# Design review: a nanobody against a Bacillaceae IDEAL domain-containing protein

## The starting design and how it sat

The starting design was a 124-residue nanobody (VHH) set against a helical face of an IDEAL domain-containing protein from Bacillaceae. All structures and binding outcomes here were predicted by a model, and none was measured in an experiment.

Target sequence: MIGKGVRTEMKKTANSRKRPDGDKRMAVLRLELDYELATLYEAMMENDEEKKKECKRRLEKLRQELMRLQV

Starting design: QVQLQESGGGLVQAGDSLRLSCAASGRTDSTDSYGWFRQAPGKEREFVAGIIYNELSTHYADFVKGRFTISRDNVKNTVYLQMNSLKPEDTAVYYCAAALNLIGILLPEDMDYWGQGTQVTVSS

Predicted starting complex, target first:
């Protein structure tokens, strides 16, 4: 790890210092999506309408962020 | 304006495998997710499997227990459900569905497009 002013260059093809923040964020979004869909599934099994609504709201926010990164 | 056509259903024996296909046509470039649902006589339509955004994420109902696999061929605009180790309890009409968004993809009421269904019958 590079300290102040010192950075470990990220390894990428010919220019390893760049991995777009979108790629890292996409990996995190995938995990968040999997979590929220699993939680929504549990809410369906429990017939918990409030939890279903909350999960759907969170999923919509994830969808919007996903669309920004895919473009 | 997406049309979905299921195929591949039929009569099989317990333990057999079957592959369902769902051909999508129309404005498929705007659909975010696809799902398979099923409905046995006298029961409500229930979620089986879902696939989001070119396999970014896949989800399965608990009863699947690793026996089914959902996949997509983007060139053919076709979604598949590979069903292995079939049981008599899997007997149902299977429906393909598509949604323009990720919200509630596990819920029938939130899907935007439906196919007409294909019958799967598993005898013991």
């Amino acid at each position: 790890m590079i300290g102040k002013g010192v950075r470990t260059e990220m390894k990428k093809t010919a220019n390893s210092r760049k991995r777009p923040d979108g790629d890292k964020r996409m990996a995190v979004l995938r995990l968040e999506l999997d979590y929220e869909l699993a939680t929504l599934y549990e809410a369906m099994m429990e017939n918990d309408e409030e939890k279903k609504k909350e999960c759907k709201r969170r999923l919509e926010k994830l969808r919007q962020e996903l669309m920004r990164l895919q473009v | 304006q997406v049309q979905l056509q299921e195929s591949g259903g039929g009569l099989v024996q317990a333990g057999d495998s079957l592959r369902l296909s769902c051909a999508a046509s129309g404005r498929t470039d705007s659909t975010d997710s696809y799902g398979w649902f099923r409905q046995a006589p006298g029961k409500e339509r229930e979620f089986v499997a879902g696939i989001i955004y070119n396999e970014l994420s896949t989800h399965y109902a608990d009863f699947v227990k690793g026996r089914f696999t959902i996949s997509r061929d983007n060139v053919k605009n076709t979604v598949y459900l590979q069903m292995n180790s079939l049981k008599p309890e899997d007997t149902a009409v299977y429906y393909c569905a598509a949604a323009l968004n990720l919200i509630g993809i596990l819920l029938p009421e939130d899907m935007d497009y439906w196919g007409q269904g294909t019958q799967v019958t598993v005898s013991s």

Residues are numbered sequentially along each chain, not by an antibody scheme.

The binder's CDR2 loop lay over target Met26, Arg30, Leu33, Leu37 and Leu66, and hydrogen-bonded to target Asp34. Its CDR3 loop covered target Leu37, Leu40, Tyr41 and Met44 and reached the basic residues Lys52, Lys56 and Arg63. The binder's framework also took part, with Phe47, Ala61 and Asp62 gathered around target Tyr41.

Each candidate carried replacements in the binder and was compared with the reference, meaning the best design up to that point.

## CDR3 beside the target's lysines

The first candidate changed isoleucine 103 to threonine, where the isoleucine had rested against target Lys56. The binder's predicted hold on the target was stronger, and this became the reference. The pose shifted: Thr103 met target Leu40, Lys56 and Leu59, and binder Leu107 also reached Leu40. The smaller side chain may have let the loop settle closer.

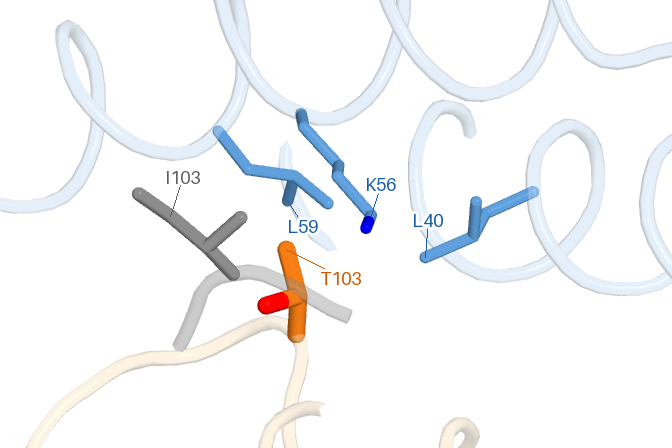
Isoleucine 103 to threonine, with the old side chain in gray, the new one in orange, and target Leu40, Lys56 and Leu59 in blue. Throughout, dashed lines are the polar contacts of just the one model drawn; the description keeps to bonds found in a majority of the models.

Next came leucine 107 to aspartate, at a position touching target Leu40, Met44 and Lys52. Predicted affinity was about maintained, and the reference stood. Asp107 kept Met44 and formed a salt bridge with target Lys56, but binder Glu109 lost its bridge to Lys52. The gains and losses plausibly cancelled.

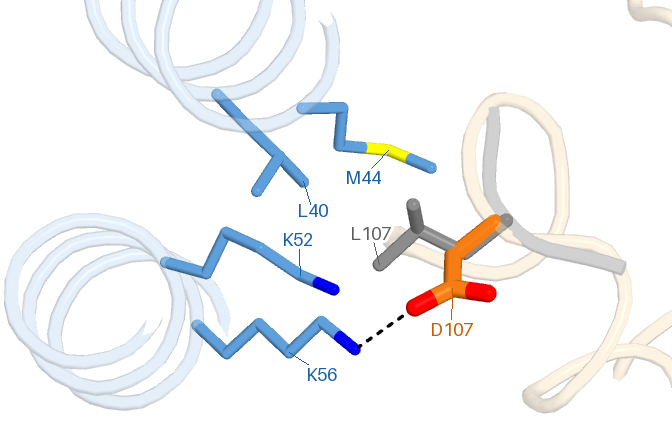
Leucine 107 to aspartate, beside target Leu40, Met44, Lys52 and Lys56.

## CDR2 and the neighbouring loops

Changing asparagine 54 to serine altered a residue that lay against Gly3, near the target's N-terminus. Our model estimated that this diminished binding, so it was dropped. Ser54 found no lasting partner, and binder Ser57 and His59 slipped off target Leu33 and Ala38 respectively, with His59 moving to Asp34. The asparagine may have helped to position CDR2.

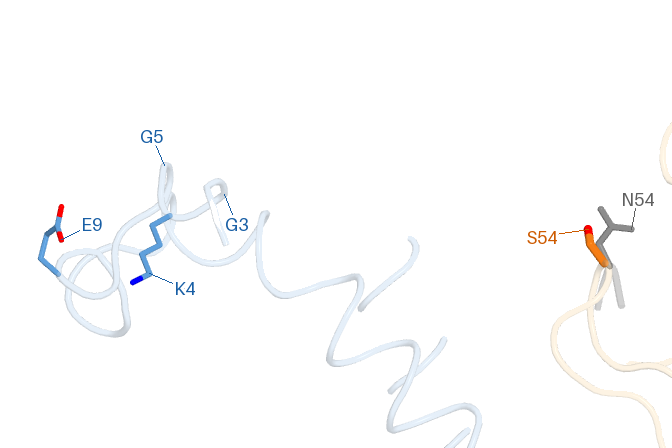
Asparagine 54 to serine, with target Gly3, Lys4, Gly5 and Glu9.

Asparagine 54 to serine was then paired with glutamate 55 to alanine. The asparagine had touched target Gly3, while the glutamate had no consistent partner. The modelled hold was weaker, and neither replacement was kept. The binder could not be placed reliably, and since the serine alone had already hurt, the alanine's share was unclear.

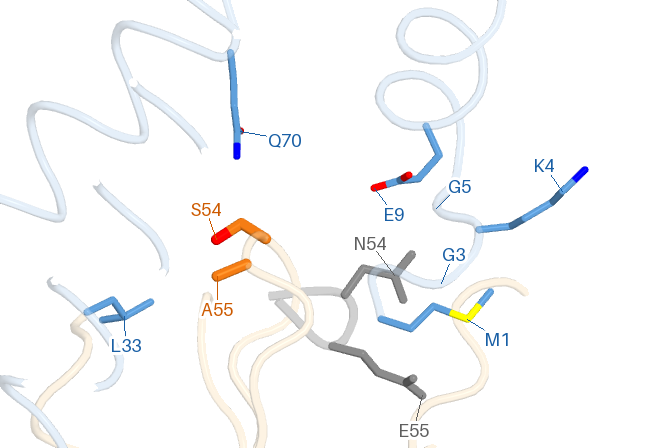
Asparagine 54 to serine and glutamate 55 to alanine, with target residues including Gly3, Leu33 and Gln70.

Another candidate combined aspartate 32 to arginine, in CDR1, with serine 57 to arginine. Asp32 had formed a salt bridge with target Arg63, and Ser57 had touched target Leu33 and hydrogen-bonded to Asp34. Predicted affinity fell sharply, leaving the reference in place. No dependable pose emerged. A positive charge facing Arg63 could have been repelled, although the two replacements were not separated.

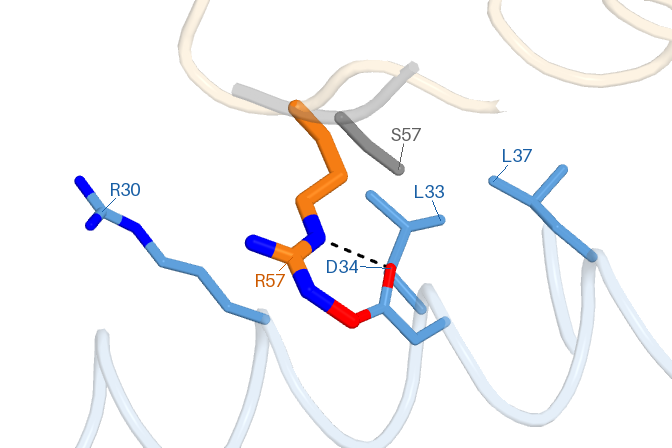
Serine 57 to arginine, near target Arg30, Leu33, Asp34 and Leu37.

## The target's hydrophobic surface and its rim

Tyrosine 53 to isoleucine came together with leucine 106 to alanine. The tyrosine had leaned on target Leu66, and the leucine on target Leu37, Leu40 and Tyr41. Our model estimated a large loss of binding, and the pair was discarded. The pose was uncertain. Alanine probably left the hydrophobic patch poorly covered, but losing the aromatic ring may also have mattered.

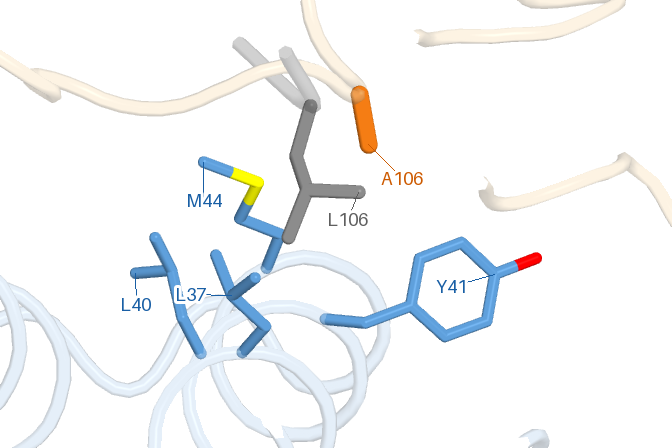
Leucine 106 to alanine, facing target Leu37, Leu40, Tyr41 and Met44.

Leucine 107 to methionine revisited the side chain touching target Leu40, Met44 and Lys52. The computed hold was weaker, so the leucine stayed. Met107 kept Leu40 and Met44 and traded Lys52 for Lys56, while binder Glu109 again lost its bridge to Lys52. Unlike aspartate, methionine offered no charge pairing in return, which may explain the difference.

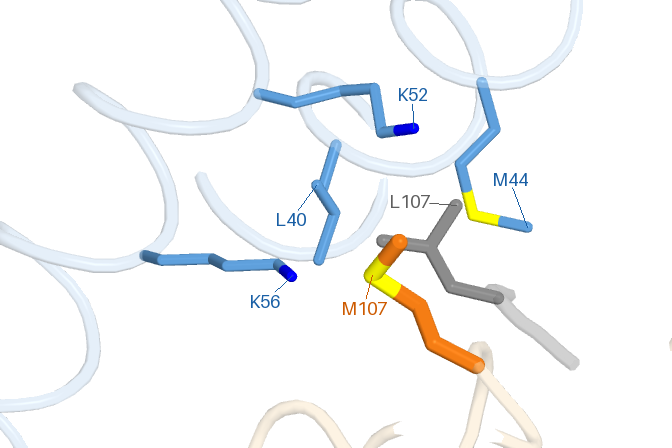
Leucine 107 to methionine, beside target Leu40, Met44, Lys52 and Lys56.

Leucine 106 to isoleucine moved the branch point of a side chain lying on target Leu37, Leu40 and Tyr41. Predicted affinity was essentially maintained, and the reference did not change. Ile106 gave up Leu37 and picked up target Met44, suggesting that the patch accepted either shape of a medium-sized aliphatic residue.

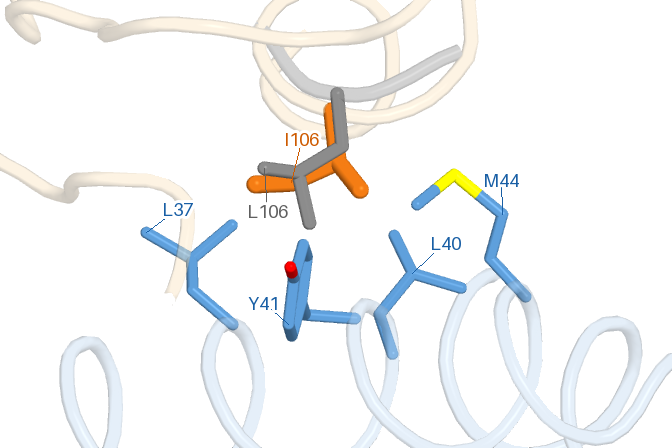
Leucine 106 to isoleucine, facing target Leu37, Leu40, Tyr41 and Met44.

In CDR2, leucine 56 to glycine removed a side chain nestled among target Arg30, Leu33 and Leu66, at a position that also made a backbone hydrogen bond with Arg30. Our model estimated that this greatly diminished binding, and it was rejected. The complex had no well-defined arrangement. Glycine likely cost hydrophobic contact and made the loop more flexible.

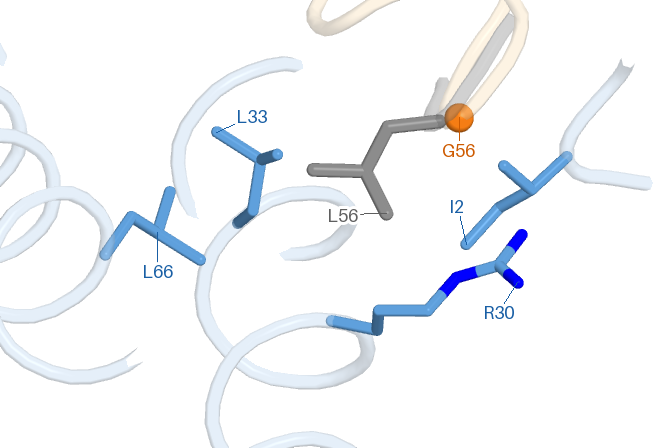
Leucine 56 to glycine, with target Ile2, Arg30, Leu33 and Leu66.

Isoleucine 105 to methionine was combined with leucine 107 to aspartate. Ile105 had touched target Leu37, and Leu107 target Leu40, Met44 and Lys52. The predicted hold was stronger, and both replacements entered the reference. Met105 stayed on Leu37, while Asp107 touched Met44 and bridged to target Lys52 and Lys56 as binder Glu109 let go of Lys52. Because the aspartate alone had been neutral, the methionine probably contributed, perhaps by adjusting how the loop met the lysines.

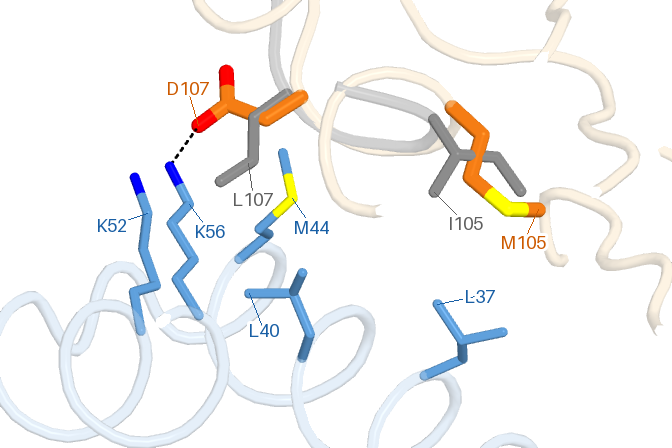
Isoleucine 105 to methionine and leucine 107 to aspartate, with target Leu37, Leu40, Met44, Lys52 and Lys56.

## In and around the lysine-facing loop

The next candidate carried tyrosine 53 to valine and aspartate 107 to lysine. In the reference, Tyr53 touched target Met10, and Asp107 paired with target Lys52 and Lys56. Computed affinity decreased steeply, and the pair was set aside. The model settled on no clear pose. Repulsion among the lysines was a likely cause, though a cost from the valine could not be excluded.

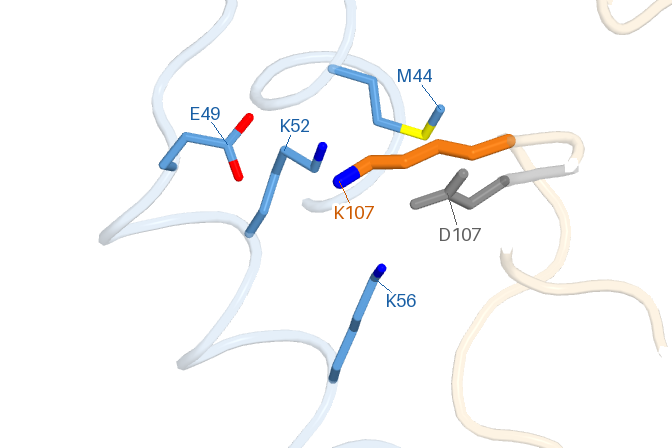
Aspartate 107 to lysine, near target Met44, Glu49, Lys52 and Lys56.

Threonine 103 to aspartate put a charge where the threonine had met target Leu40, Lys56 and Leu59. Our model estimated that binding diminished, so the threonine remained. Asp103 touched only Lys56, without a salt bridge. Despite the nearby positive charge, a site flanked by leucines apparently suited a carboxylate poorly.

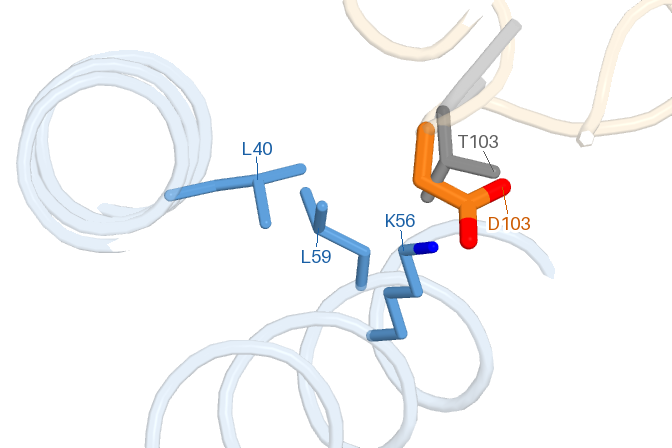
Threonine 103 to aspartate, among target Leu40, Lys56 and Leu59.

Leucine 100 to aspartate changed a CDR3 residue with no persistent contact with the target. The modelled hold was about unchanged, and the reference was retained. Asp100 also stayed clear of the target, which probably explained why so different a side chain was tolerated.

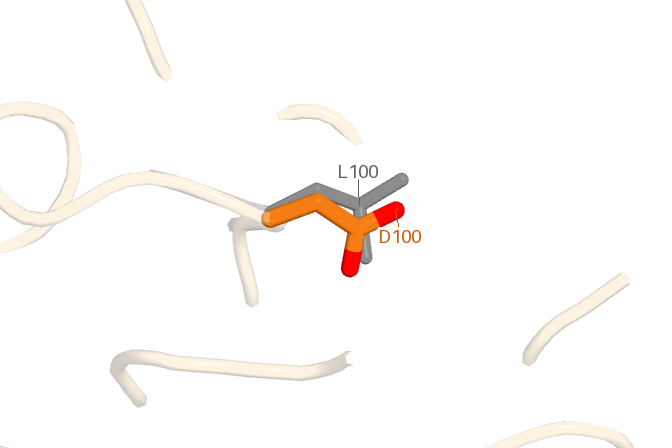
Leucine 100 to aspartate, with no target residue near enough to draw.

Leucine 56 to glycine returned alongside aspartate 110 to glutamine. Leu56 had lain against target Arg30, Leu33 and Leu66, and Asp110 had formed a salt bridge with target Lys56. Predicted affinity dropped far below that of the reference, which stood. No trustworthy pose was found. The glycine alone had caused a large loss earlier, so this said little about the value of the salt bridge.

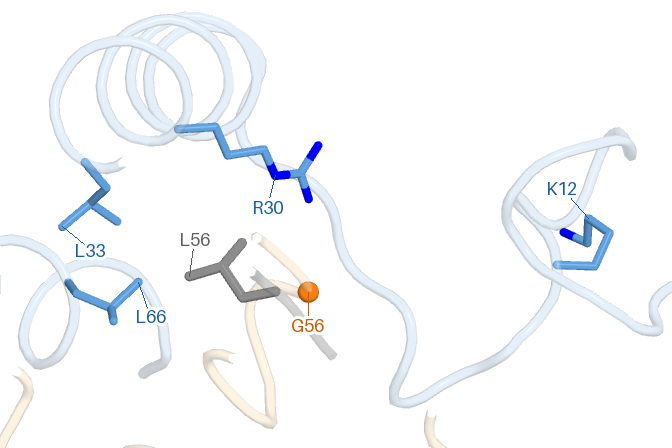
Leucine 56 to glycine, with target Lys12, Arg30, Leu33 and Leu66.

Methionine 111 to valine altered another CDR3 residue without a regular partner on the target. Our model estimated that it boosted binding, and it was carried into the reference. Val111 made no stable contact either, so the contacts did not explain the gain. An indirect effect on loop shape was possible.

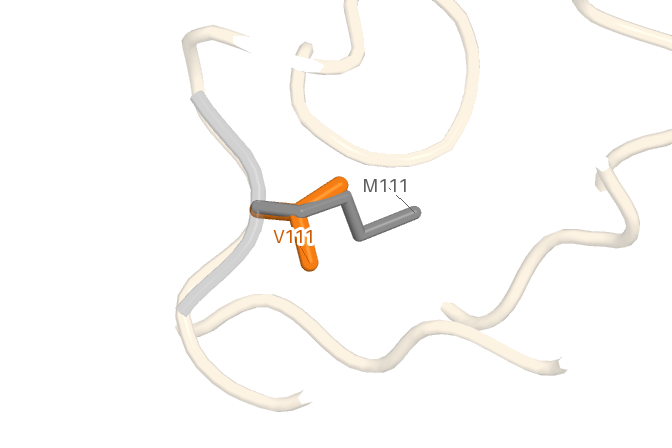
Methionine 111 to valine, with no target residue close enough to show.

## Across the helical face, from Asp34 to Arg63

Isoleucine 52 to valine was tried with serine 57 to arginine. Ile52 had rested on target Leu37, and Ser57 had hydrogen-bonded to target Asp34. Predicted affinity increased, making this the reference. Val52 only grazed target Leu33 and Leu37, while Arg57 lay along Arg30 and Leu33 and formed a salt bridge with Asp34. Binder Glu55 took over target Leu33 and Leu66 from binder Leu56.

The new charge pair may have helped, but neither replacement was tested alone. The result also pointed to binder Arg32 as the likelier problem in the earlier double-arginine candidate, although the surrounding sequence had since changed.

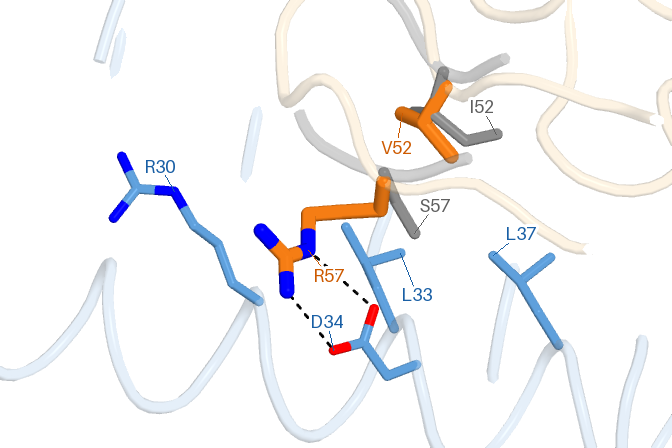
Isoleucine 52 to valine and serine 57 to arginine, with target Arg30, Leu33, Asp34 and Leu37.

Histidine 59 to proline accompanied leucine 106 to glutamate. His59 had touched target Ala38 and Tyr41, and Leu106 target Leu37, Leu40 and Tyr41. The predicted hold was far weaker, and neither was adopted. Pro59 had no steady partner, Glu106 kept only the leucines, and binder Phe47 also lost Tyr41. A charge on the hydrophobic patch, a backbone distorted by proline, or both could have loosened the packing around that tyrosine.

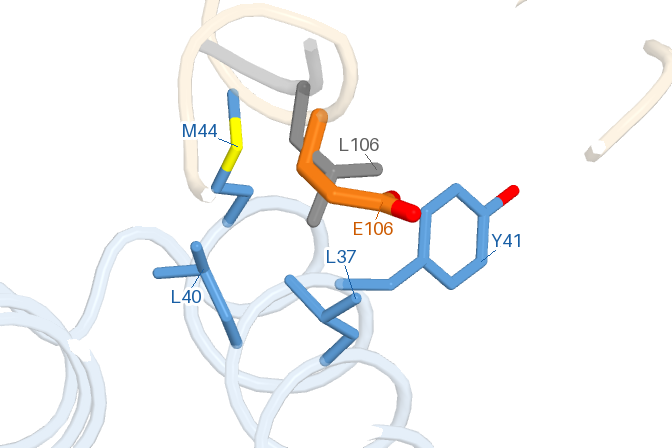
Leucine 106 to glutamate, facing target Leu37, Leu40, Tyr41 and Met44.

Leucine 106 to tryptophan and aspartate 107 to tryptophan were made together. The leucine had covered target Leu37, Leu40 and Tyr41, and the aspartate had bridged target Lys52 and Lys56. Computed affinity decreased greatly, so the reference was kept. The binder's position was unresolved. Adjacent bulky rings may have crowded the surface, and neither could replace the salt bridges.

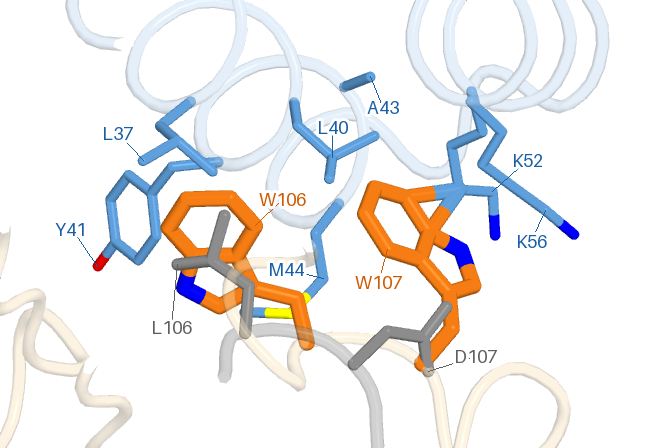
Leucine 106 and aspartate 107 each changed to tryptophan, with target residues including Leu40, Tyr41, Met44, Lys52 and Lys56.

Asparagine 54 to leucine was joined by leucine 102 to serine. Asn54 had just brushed target Gln70, whereas Leu102 had pressed against target Leu59 and Arg63. Our model estimated much diminished binding, and the pair was not kept. Ser102 lost its contacts, Leu54 met target Met67, and binder Tyr53 replaced Glu55 on target Leu33 and Leu66. Either the lost hydrophobic cover or the rearranged CDR2 could have been responsible.

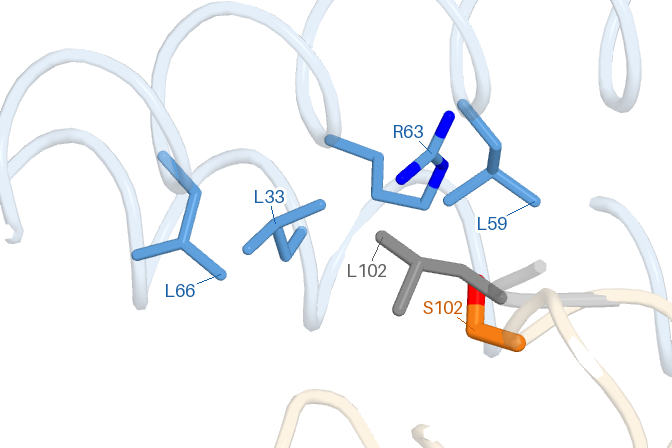
Leucine 102 to serine, near target Leu33, Leu59, Arg63 and Leu66.

## The whole interface

The best design carried isoleucine 52 to valine, serine 57 to arginine, isoleucine 103 to threonine, isoleucine 105 to methionine, leucine 107 to aspartate and methionine 111 to valine. It was predicted to bind far better than the start, and its interface was modelled with confidence.

Final design: QVQLQESGGGLVQAGDSLRLSCAASGRTDSTDSYGWFRQAPGKEREFVAGIVYNELRTHYADFVKGRFTISRDNVKNTVYLQMNSLKPEDTAVYYCAAALNLTGMLDPEDVDYWGQGTQVTVSS

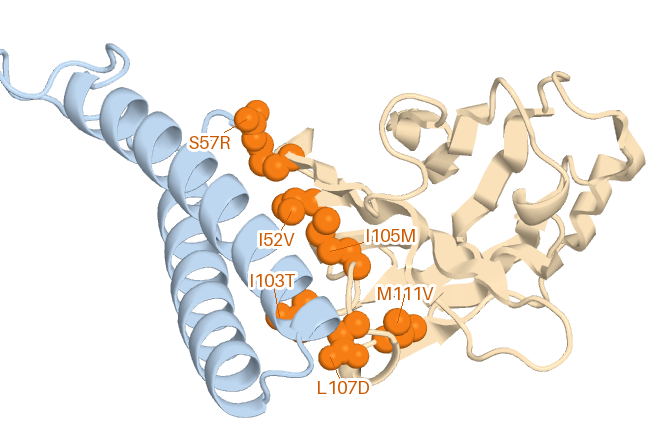
The final complex, with the target in pale blue, the binder in pale orange, and side chains that differ from the start as orange spheres.

The predictions favored a hydrophobic centre with complementary charges around it. At the centre, binder position 106 suited leucine or isoleucine against target Leu40 and Tyr41, with binder Met105 on target Leu37 and binder Leu102 on target Leu59 and Arg63. Small, uncharged threonine did best at 103. Binder Phe47, His59, Ala61 and Asp62 surrounded target Tyr41.

At the rim, the favored design set binder Asp107 against target Lys52 and Lys56, binder Asp110 against Lys56, binder Asp32 against target Arg63, and binder Arg57 against target Asp34. Asp107 brought a predicted gain only alongside Met105, and Arg57 only alongside Val52, so these are best carried as pairs. Val111 was favored without a direct contact.

The predictions argued against glycine at binder position 56, serine at 54, aspartate at 103 and methionine at 107. On the less certain evidence of paired replacements, they also disfavored reversing the charge at 32 or 107, a smaller aliphatic residue at 53, proline at 59, serine at 102, and a tiny, charged or very bulky side chain at 106.